# Substitutions at the interface of a minibinder with ClpS

The target was the ATP-dependent Clp protease adapter protein ClpS from Candidatus Pelagibacteraceae.

Target sequence: MKKKLDIIEKIKDQKKNKKPTLYKIIILNDDFTTMEFVVKILIMFLNKSKRQAVSLMTKVHNEGSAVCGLYAMDIAITIQKKIHNYSRINLQPLKCIIK

Starting binder sequence: SAAARFRRRAAKFKQNRNAFSFVINYLDELERNGFDPDDEEDRDIVASMIDLLTGQIKRSEKKLKRIKGEPGAEELAEAIDLFKELLAEFKSYA

This is the structural model for those sequences.
């Protein structure tokens, strides 16, 4: 995966002292969404390997939630909308929040 | 297969069907594809199932204490026993 460092360095040269603020995408546990579905959305929308997705799903199940990625706000909102839309179409009440 | 036997035993439960289905499907996959102890991904999947089952058992035991003598307590106790057997099965791969 290409690092954003090259883009960030170009921005630094023009707008010193500004860094992108990153926000957490957090997946919340619920009693109705299947574990297989959580794994699927982590792979499809949050760029996780199968191994990473299973580990994160386990954390969601065991701890009630898990931080599943860090993104700039506009990207985080887009991912949240895609996850919620896909979940709704598949009749899963999965909730994703941004902090 | 062990996965097939677990699946038949799990079919009677009304509660916890999601968790049983998920872990038994992974056991079935391990039995069908083989477990490679030198493959980090295989080890991580097994570790994740152990973590999941350990947490499920702990939460279920706490719930069982709360509903002692109420409807559903016997089914929950039996489900805990089956989760413990599944945990032992995954630990045999570790």
């Amino acid at each position: 995966m290409k690092k954003k460092l090259d883009i960030i360095e170009k921005i630094k040269d023009q707008k010193k002292n500004k860094k992108p603020t990153l926000y957490k995408i957090i997946i919340l546990n619920d009693d109705f969404t299947t574990m297989e579905f959580v794994v699927k959305i982590l792979i499809m929308f949050l760029n996780k390997s199968k191994r990473q997705a299973v580990s994160l799903m386990t954390k969601v199940h065991n701890e009630g939630s898990a931080v599943c990625g860090l993104y700039a706000m506009d990207i985080a909102i887009t991912i949240q909308k895609k996850i919620h839309n896909y979940s709704r179409i598949n009749l899963q009440p999965l909730k994703c929040i941004i902090k | 297969s062990a996965a097939a036997r677990f699946r038949r035993r799990a079919a009677k439960f009304k509660q916890n069907r999601n968790a049983f289905s998920f872990v038994i499907n992974y056991l079935d996959e391990l039995e069908r594809n083989g477990f490679d102890p030198d493959d980090e991904e295989d080890r991580d999947i097994v570790a994740s199932m152990i973590d999941l089952l350990t947490g499920q058992i702990k939460r279920s035991e706490k719930k069982l204490k709360r509903i002692k003598g109420e409807p559903g307590a016997e089914e929950l106790a039996e489900a805990i026993d089956l989760f413990k057997e599944l945990l032992a099965e995954f630990k045999s791969y570790a």

Nothing was measured experimentally; all structures and effects on binding were computed predictions.

## Target M35 and the helix from V54 to N62

The first variant carried A19R in helix 2 of the binder, where A19 only grazed target M35. What the substitution produced was weaker predicted binding than that of the starting design, which remained the reference. The complex could not be modelled with confidence, possibly because a long, charged side chain fitted poorly beside the nonpolar methionine.

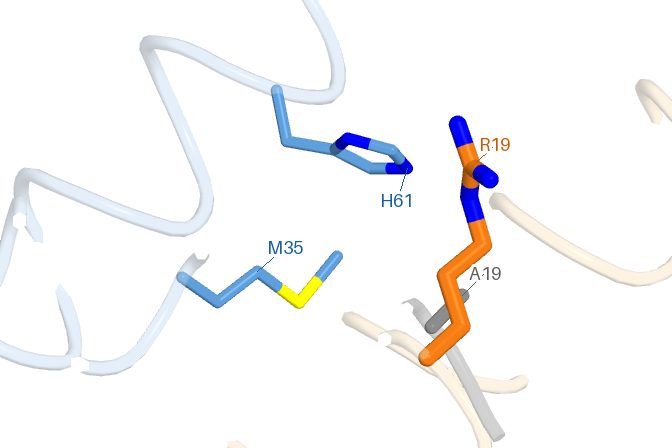
Binder substitution A19R, with the old side chain in gray, the new one in orange, and target M35 and H61 in blue. The close-ups each come from a single predicted structure, whose polar contacts are dashed; only those that persist from model to model count as bonds in the text.

R59K, in binder helix 3, replaced an arginine that lay against target H61 and hydrogen-bonded to H61 and N62, including the N62 backbone. When it was introduced into the reference, predicted binding improved, and R59K was carried forward. The lysine hydrogen-bonded to the backbone of H61, while binder L52 lost contact with target M57. This sparser set of contacts did not explain the gain.

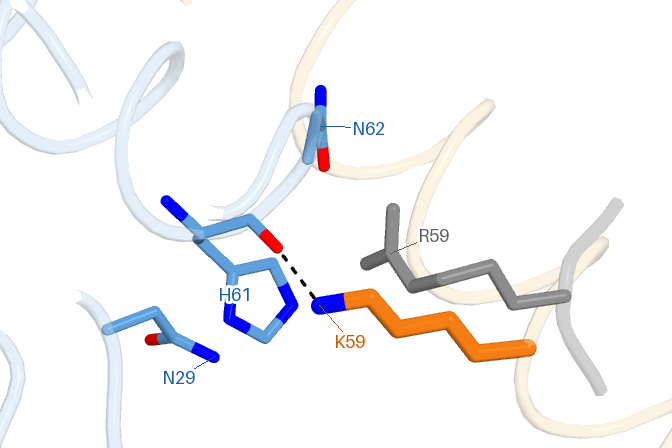
Binder substitution R59K with target N29, H61 and N62.

D51A removed a carboxylate from binder helix 3, at a residue whose backbone hydrogen-bonded to target N62. It made for an essentially unchanged binder in the predictions and was not retained. Alanine kept the same bond, which probably explained the tolerance, since a main-chain interaction does not require a particular side chain.

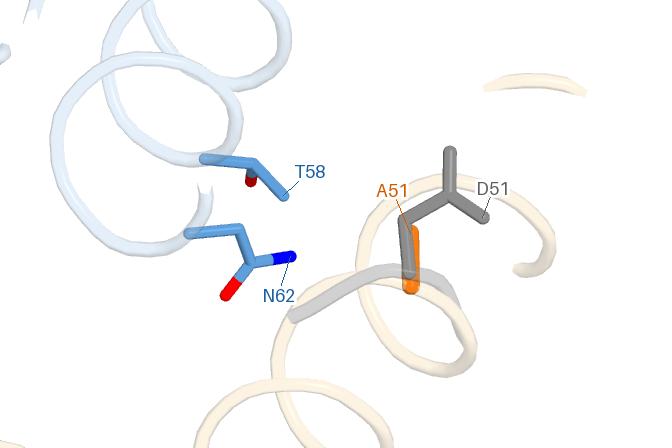
Binder substitution D51A with target T58 and N62.

S48R replaced a small helix 3 residue that lightly brushed target V54, S55 and T58. Applied to the reference, it strongly disfavored predicted binding and was discarded. No reliable arrangement of the two proteins emerged. The binder's helix passed close to the target's here, likely leaving too little room for arginine.

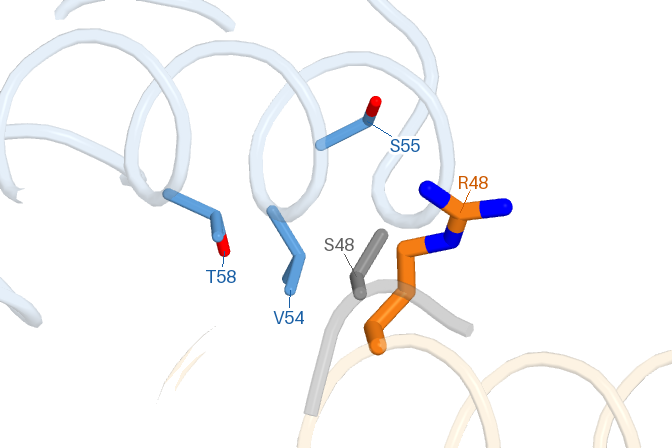
Binder substitution S48R with target V54, S55 and T58.

## Target T34 and the nonpolar surface around V54

N18Y put an aromatic ring in binder helix 2, where the asparagine rested against T34 in a target loop. The sequence containing it was predicted to bind far more loosely than the reference and was set aside. The binder's placement became uncertain, and tyrosine may have been too bulky to sit against this loop.

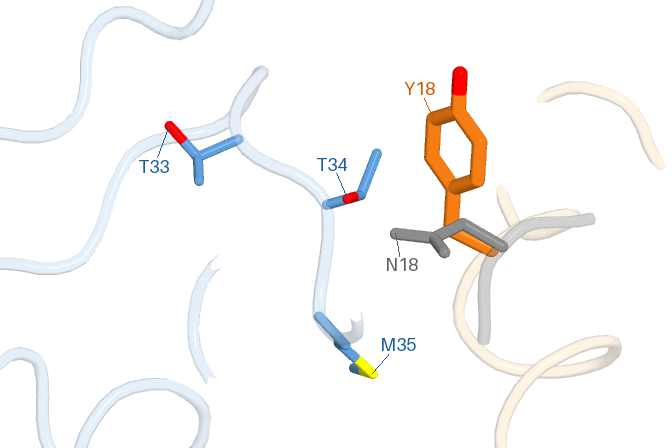
Binder substitution N18Y with target T33, T34 and M35.

I45E introduced an acid into helix 3 in place of an isoleucine that contacted target R51 and V54. What it produced was nearly unaltered computed binding, so the reference stood. The glutamate found no stable partner, and binder Y26 lost its contacts with target K50 and V54, while binder N18 gained a hydrogen bond to the backbone of target T33. Either that bond offset the losses or the lost contacts contributed little.

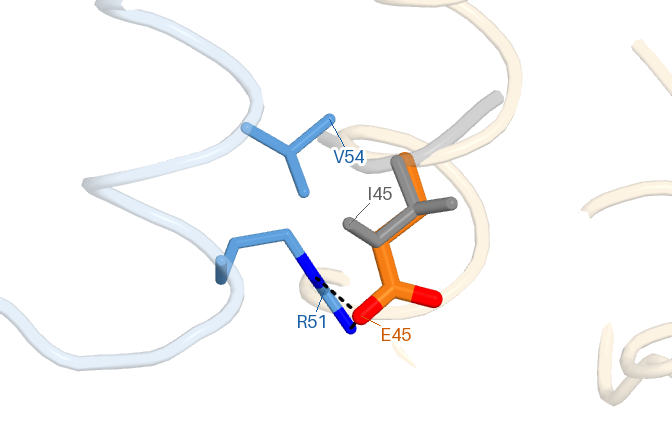
Binder substitution I45E with target R51 and V54.

F22M altered the helix 2 phenylalanine that sat among target M35, E36, V39, V54 and M57. When it was introduced, predicted binding declined sharply, and the reference kept F22. The variant yielded no dependable model of the complex. Methionine is also hydrophobic, so the result suggested that this largely nonpolar patch needed the breadth and rigidity of a ring.

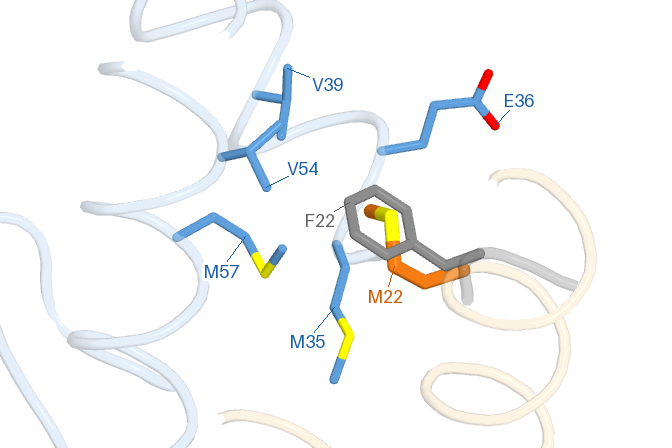
Binder substitution F22M with target M35, E36, V39, V54 and M57.

## Target H61 and the basic pair K50 and R51

K59H exchanged the helix 3 lysine that hydrogen-bonded to the backbone of target H61. Against the target, it made for a worse predicted binder, and lysine stayed. Histidine held no persistent contact with the target, probably because its shorter, stiffer side chain could not reach the backbone as lysine did.

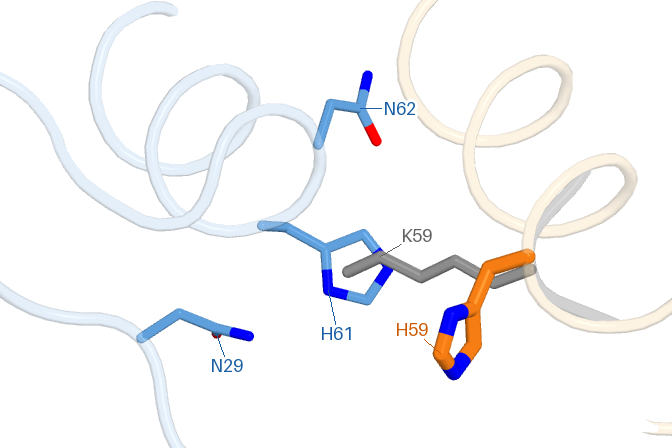
Binder substitution K59H with target N29, H61 and N62.

E29L replaced the helix 2 glutamate that formed a salt bridge with target K50. Applied to the reference, it heavily disfavored modelled binding and was not kept. The binder could no longer be placed reliably on the target. Leucine cannot pair with a lysine's charge, so loss of the salt bridge was a plausible cause.

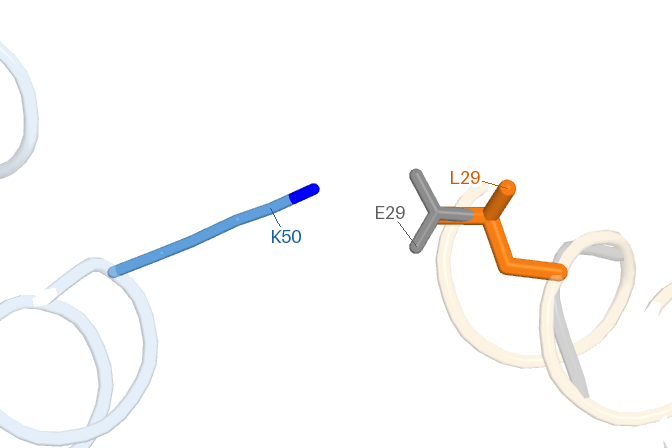
Binder substitution E29L, laid onto the earlier design's pose, with target K50.

L52Y enlarged a helix 3 leucine nestled among target M35, T58 and H61. The sequence containing it bound much more loosely in the predictions, leaving the reference as it was. No well-defined binding mode was found. The space between these target residues may have been poorly shaped for a long, flat aromatic side chain.

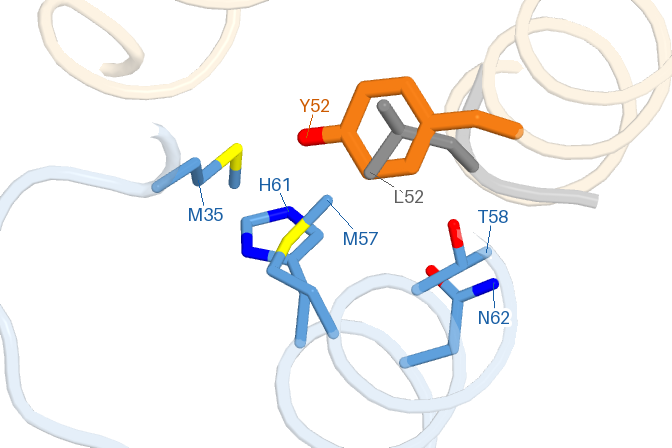
Binder substitution L52Y with target M35, M57, T58, H61 and N62.

E41Q neutralized a helix 3 glutamate that lay along target R51 and formed a salt bridge with it. What this produced was about the same predicted binding, and it was not adopted. Glutamine made no lasting target contact, but the neighboring binder residue E40 took up a salt bridge with R51. The acids on this stretch of the binder appeared able to stand in for one another.

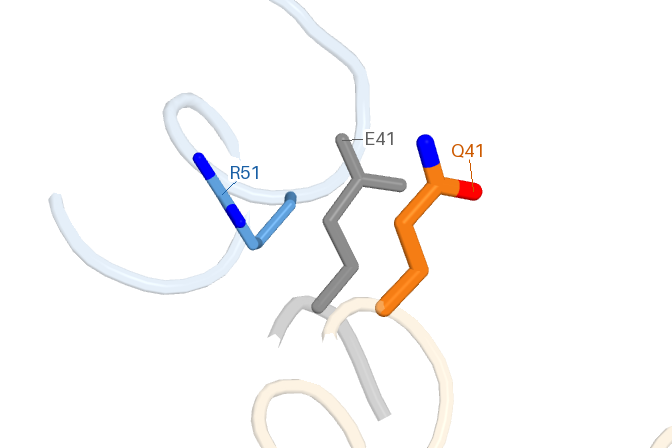
Binder substitution E41Q with target R51.

## The polar sites at target T34, H61 and K50

N18D gave a negative charge, with almost no change in size, to the helix 2 residue resting on target T34. When it was introduced into the reference, predicted binding improved greatly, and it was carried forward with R59K. The aspartate contacted both T34 and M35 and hydrogen-bonded to the M35 backbone, a bond that asparagine had made in the starting design but not in the R59K reference. Target M35 lay at the start of a helix, where exposed backbone NH groups tend to welcome a carboxylate. This offered a likely reason why a compact acid suited a site where tyrosine had not.

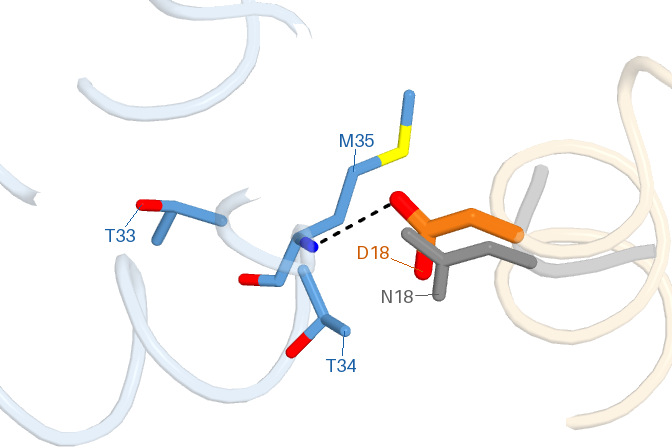
Binder substitution N18D with target T33, T34 and M35.

Q56A truncated a helix 3 glutamine that hydrogen-bonded to target H61. It made for a worse computed binder than the new reference and was dropped. Alanine had no consistent contact with the target, suggesting that the position needed enough length to reach the histidine.

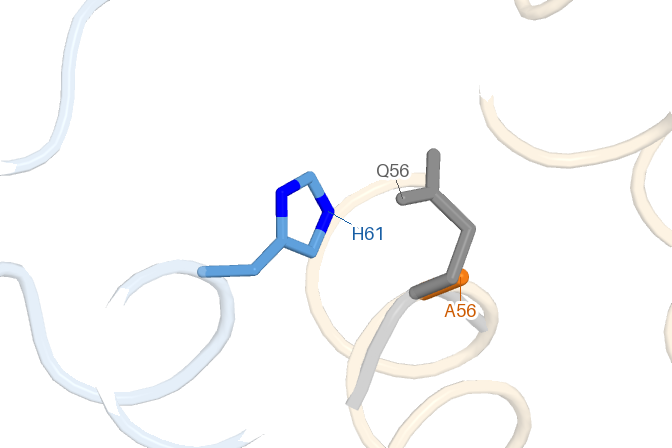
Binder substitution Q56A with target H61.

Y26I placed a smaller, branched residue in helix 2, where tyrosine leaned on target K50 and V54. Applied to the reference, it favored predicted binding and was retained alongside N18D and R59K. Isoleucine only skimmed K50, but binder F22, one helical turn away, gained contact with target V54. The benefit may therefore have been indirect, with removal of the tyrosine letting the phenylalanine settle more fully into its patch.

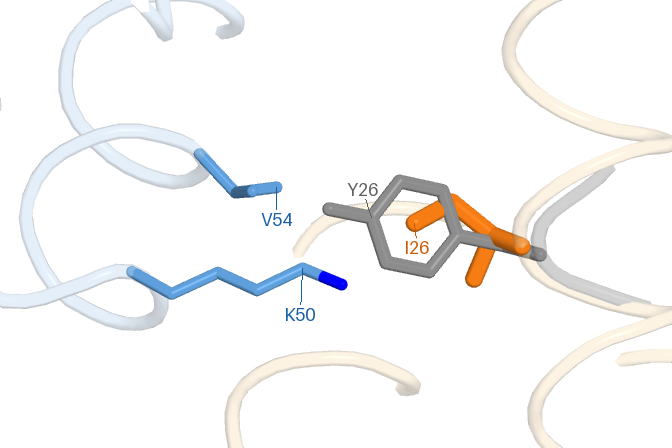
Binder substitution Y26I with target K50 and V54.

## Binder helix 3 against target T58 and H61

L52A cut back the binder leucine that contacted target M35, T58 and H61. The sequence containing it was predicted to bind far more loosely, and the reference kept L52. No trustworthy structure of the complex resulted. Alanine probably left unfilled a space that tyrosine had fitted poorly, pointing to a narrow preference in size and shape.

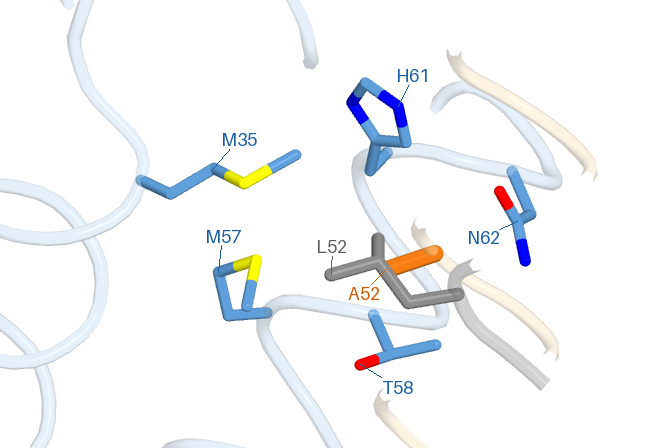
Binder substitution L52A with target M35, M57, T58, H61 and N62.

Q56L swapped the helix 3 glutamine hydrogen-bonded to target H61 for a nonpolar residue of similar bulk. What it produced was practically unaltered modelled binding, and glutamine remained in the reference. Leucine lay against H61 without the hydrogen bond. Together with Q56A, this implied that touching the histidine mattered more than whether the contact was polar.

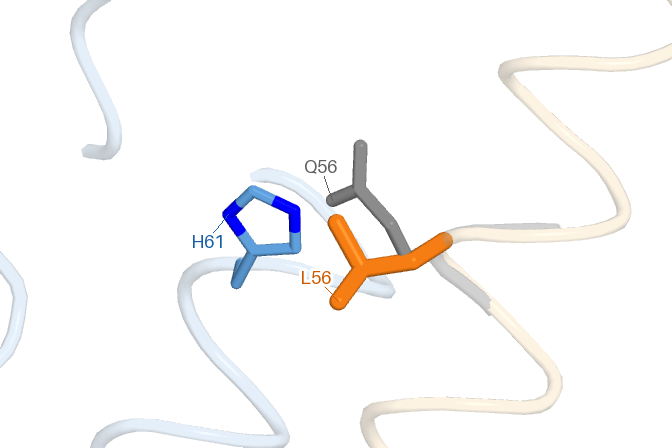
Binder substitution Q56L with target H61.

S48Q lengthened the helix 3 serine that made only glancing contact with target V54, S55 and T58. When it was introduced, predicted binding declined, and serine was kept. Glutamine hydrogen-bonded to the backbone of target R51 and pressed against V54 and S55, but binder F22 lost its contact with V54. As with the more damaging arginine, added bulk may have crowded the closely apposed helices, costing more than the new contacts returned.

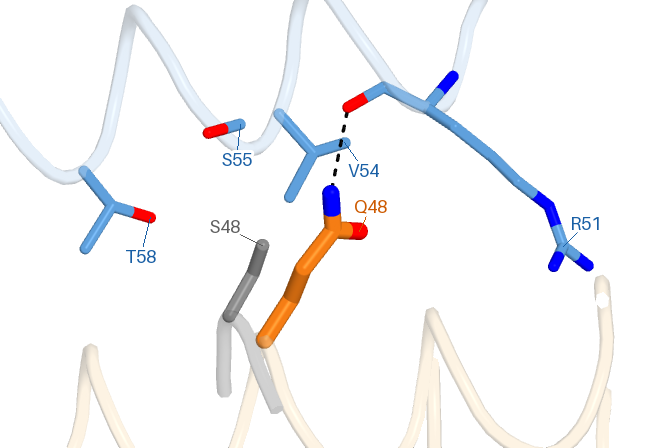
Binder substitution S48Q with target R51, V54, S55 and T58.

L52F put a nonpolar ring in place of the binder leucine lying between target M35, T58 and H61. Against the target, it made for a much worse predicted binder and was rejected. Phenylalanine touched the same residues, but contacts shifted elsewhere: binder F22 lost target E36 and V54, while binder I26 gained target V54 and binder I45 gained target R51. The ring may have displaced the binder enough to unseat F22. The result also suggested that tyrosine's hydroxyl had not been its only liability here.

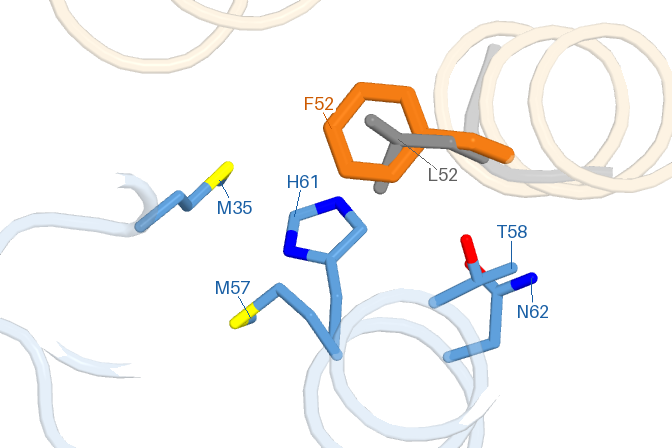
Binder substitution L52F with target M35, M57, T58, H61 and N62.

## The interface as a whole

The best design combined N18D, Y26I and R59K. It was predicted to bind far better than the starting design, and its interface was modelled with confidence.

Final binder sequence: SAAARFRRRAAKFKQNRDAFSFVINILDELERNGFDPDDEEDRDIVASMIDLLTGQIKKSEKKLKRIKGEPGAEELAEAIDLFKELLAEFKSYA

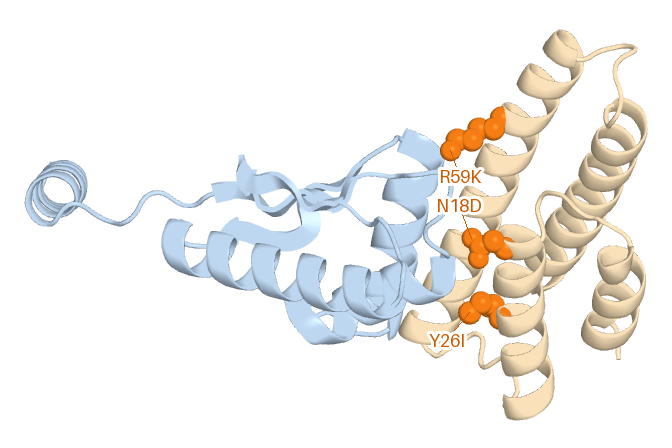
The whole final complex, with the target in pale blue, the binder in pale orange, and side chains that differ from the start as orange spheres.

The predictions favored a binder built around two closely fitted hydrophobic residues: phenylalanine at position 22, against target M35, E36, V39, V54 and M57, and leucine at 52, against target M35, T58 and H61. Around them, they preferred aspartate at binder position 18 for the target M35 backbone, glutamate at 29 for target K50, and lysine at 59 for the target H61 backbone. Binder position 56 needed a side chain that reached H61, whether glutamine or leucine, and isoleucine was preferred to tyrosine at 26. Binder D44 formed a salt bridge with target R51, though its contribution was not tested, and binder positions 41, 45 and 51 each tolerated the one substitution tried.

The predictions disfavored arginine at binder position 19, longer side chains at 48, tyrosine at 18, leucine at 29, and residues too short to reach the target from 56 or 59. They also weighed heavily against reshaping the hydrophobic core, whether with methionine at 22 or with alanine or an aromatic ring at 52.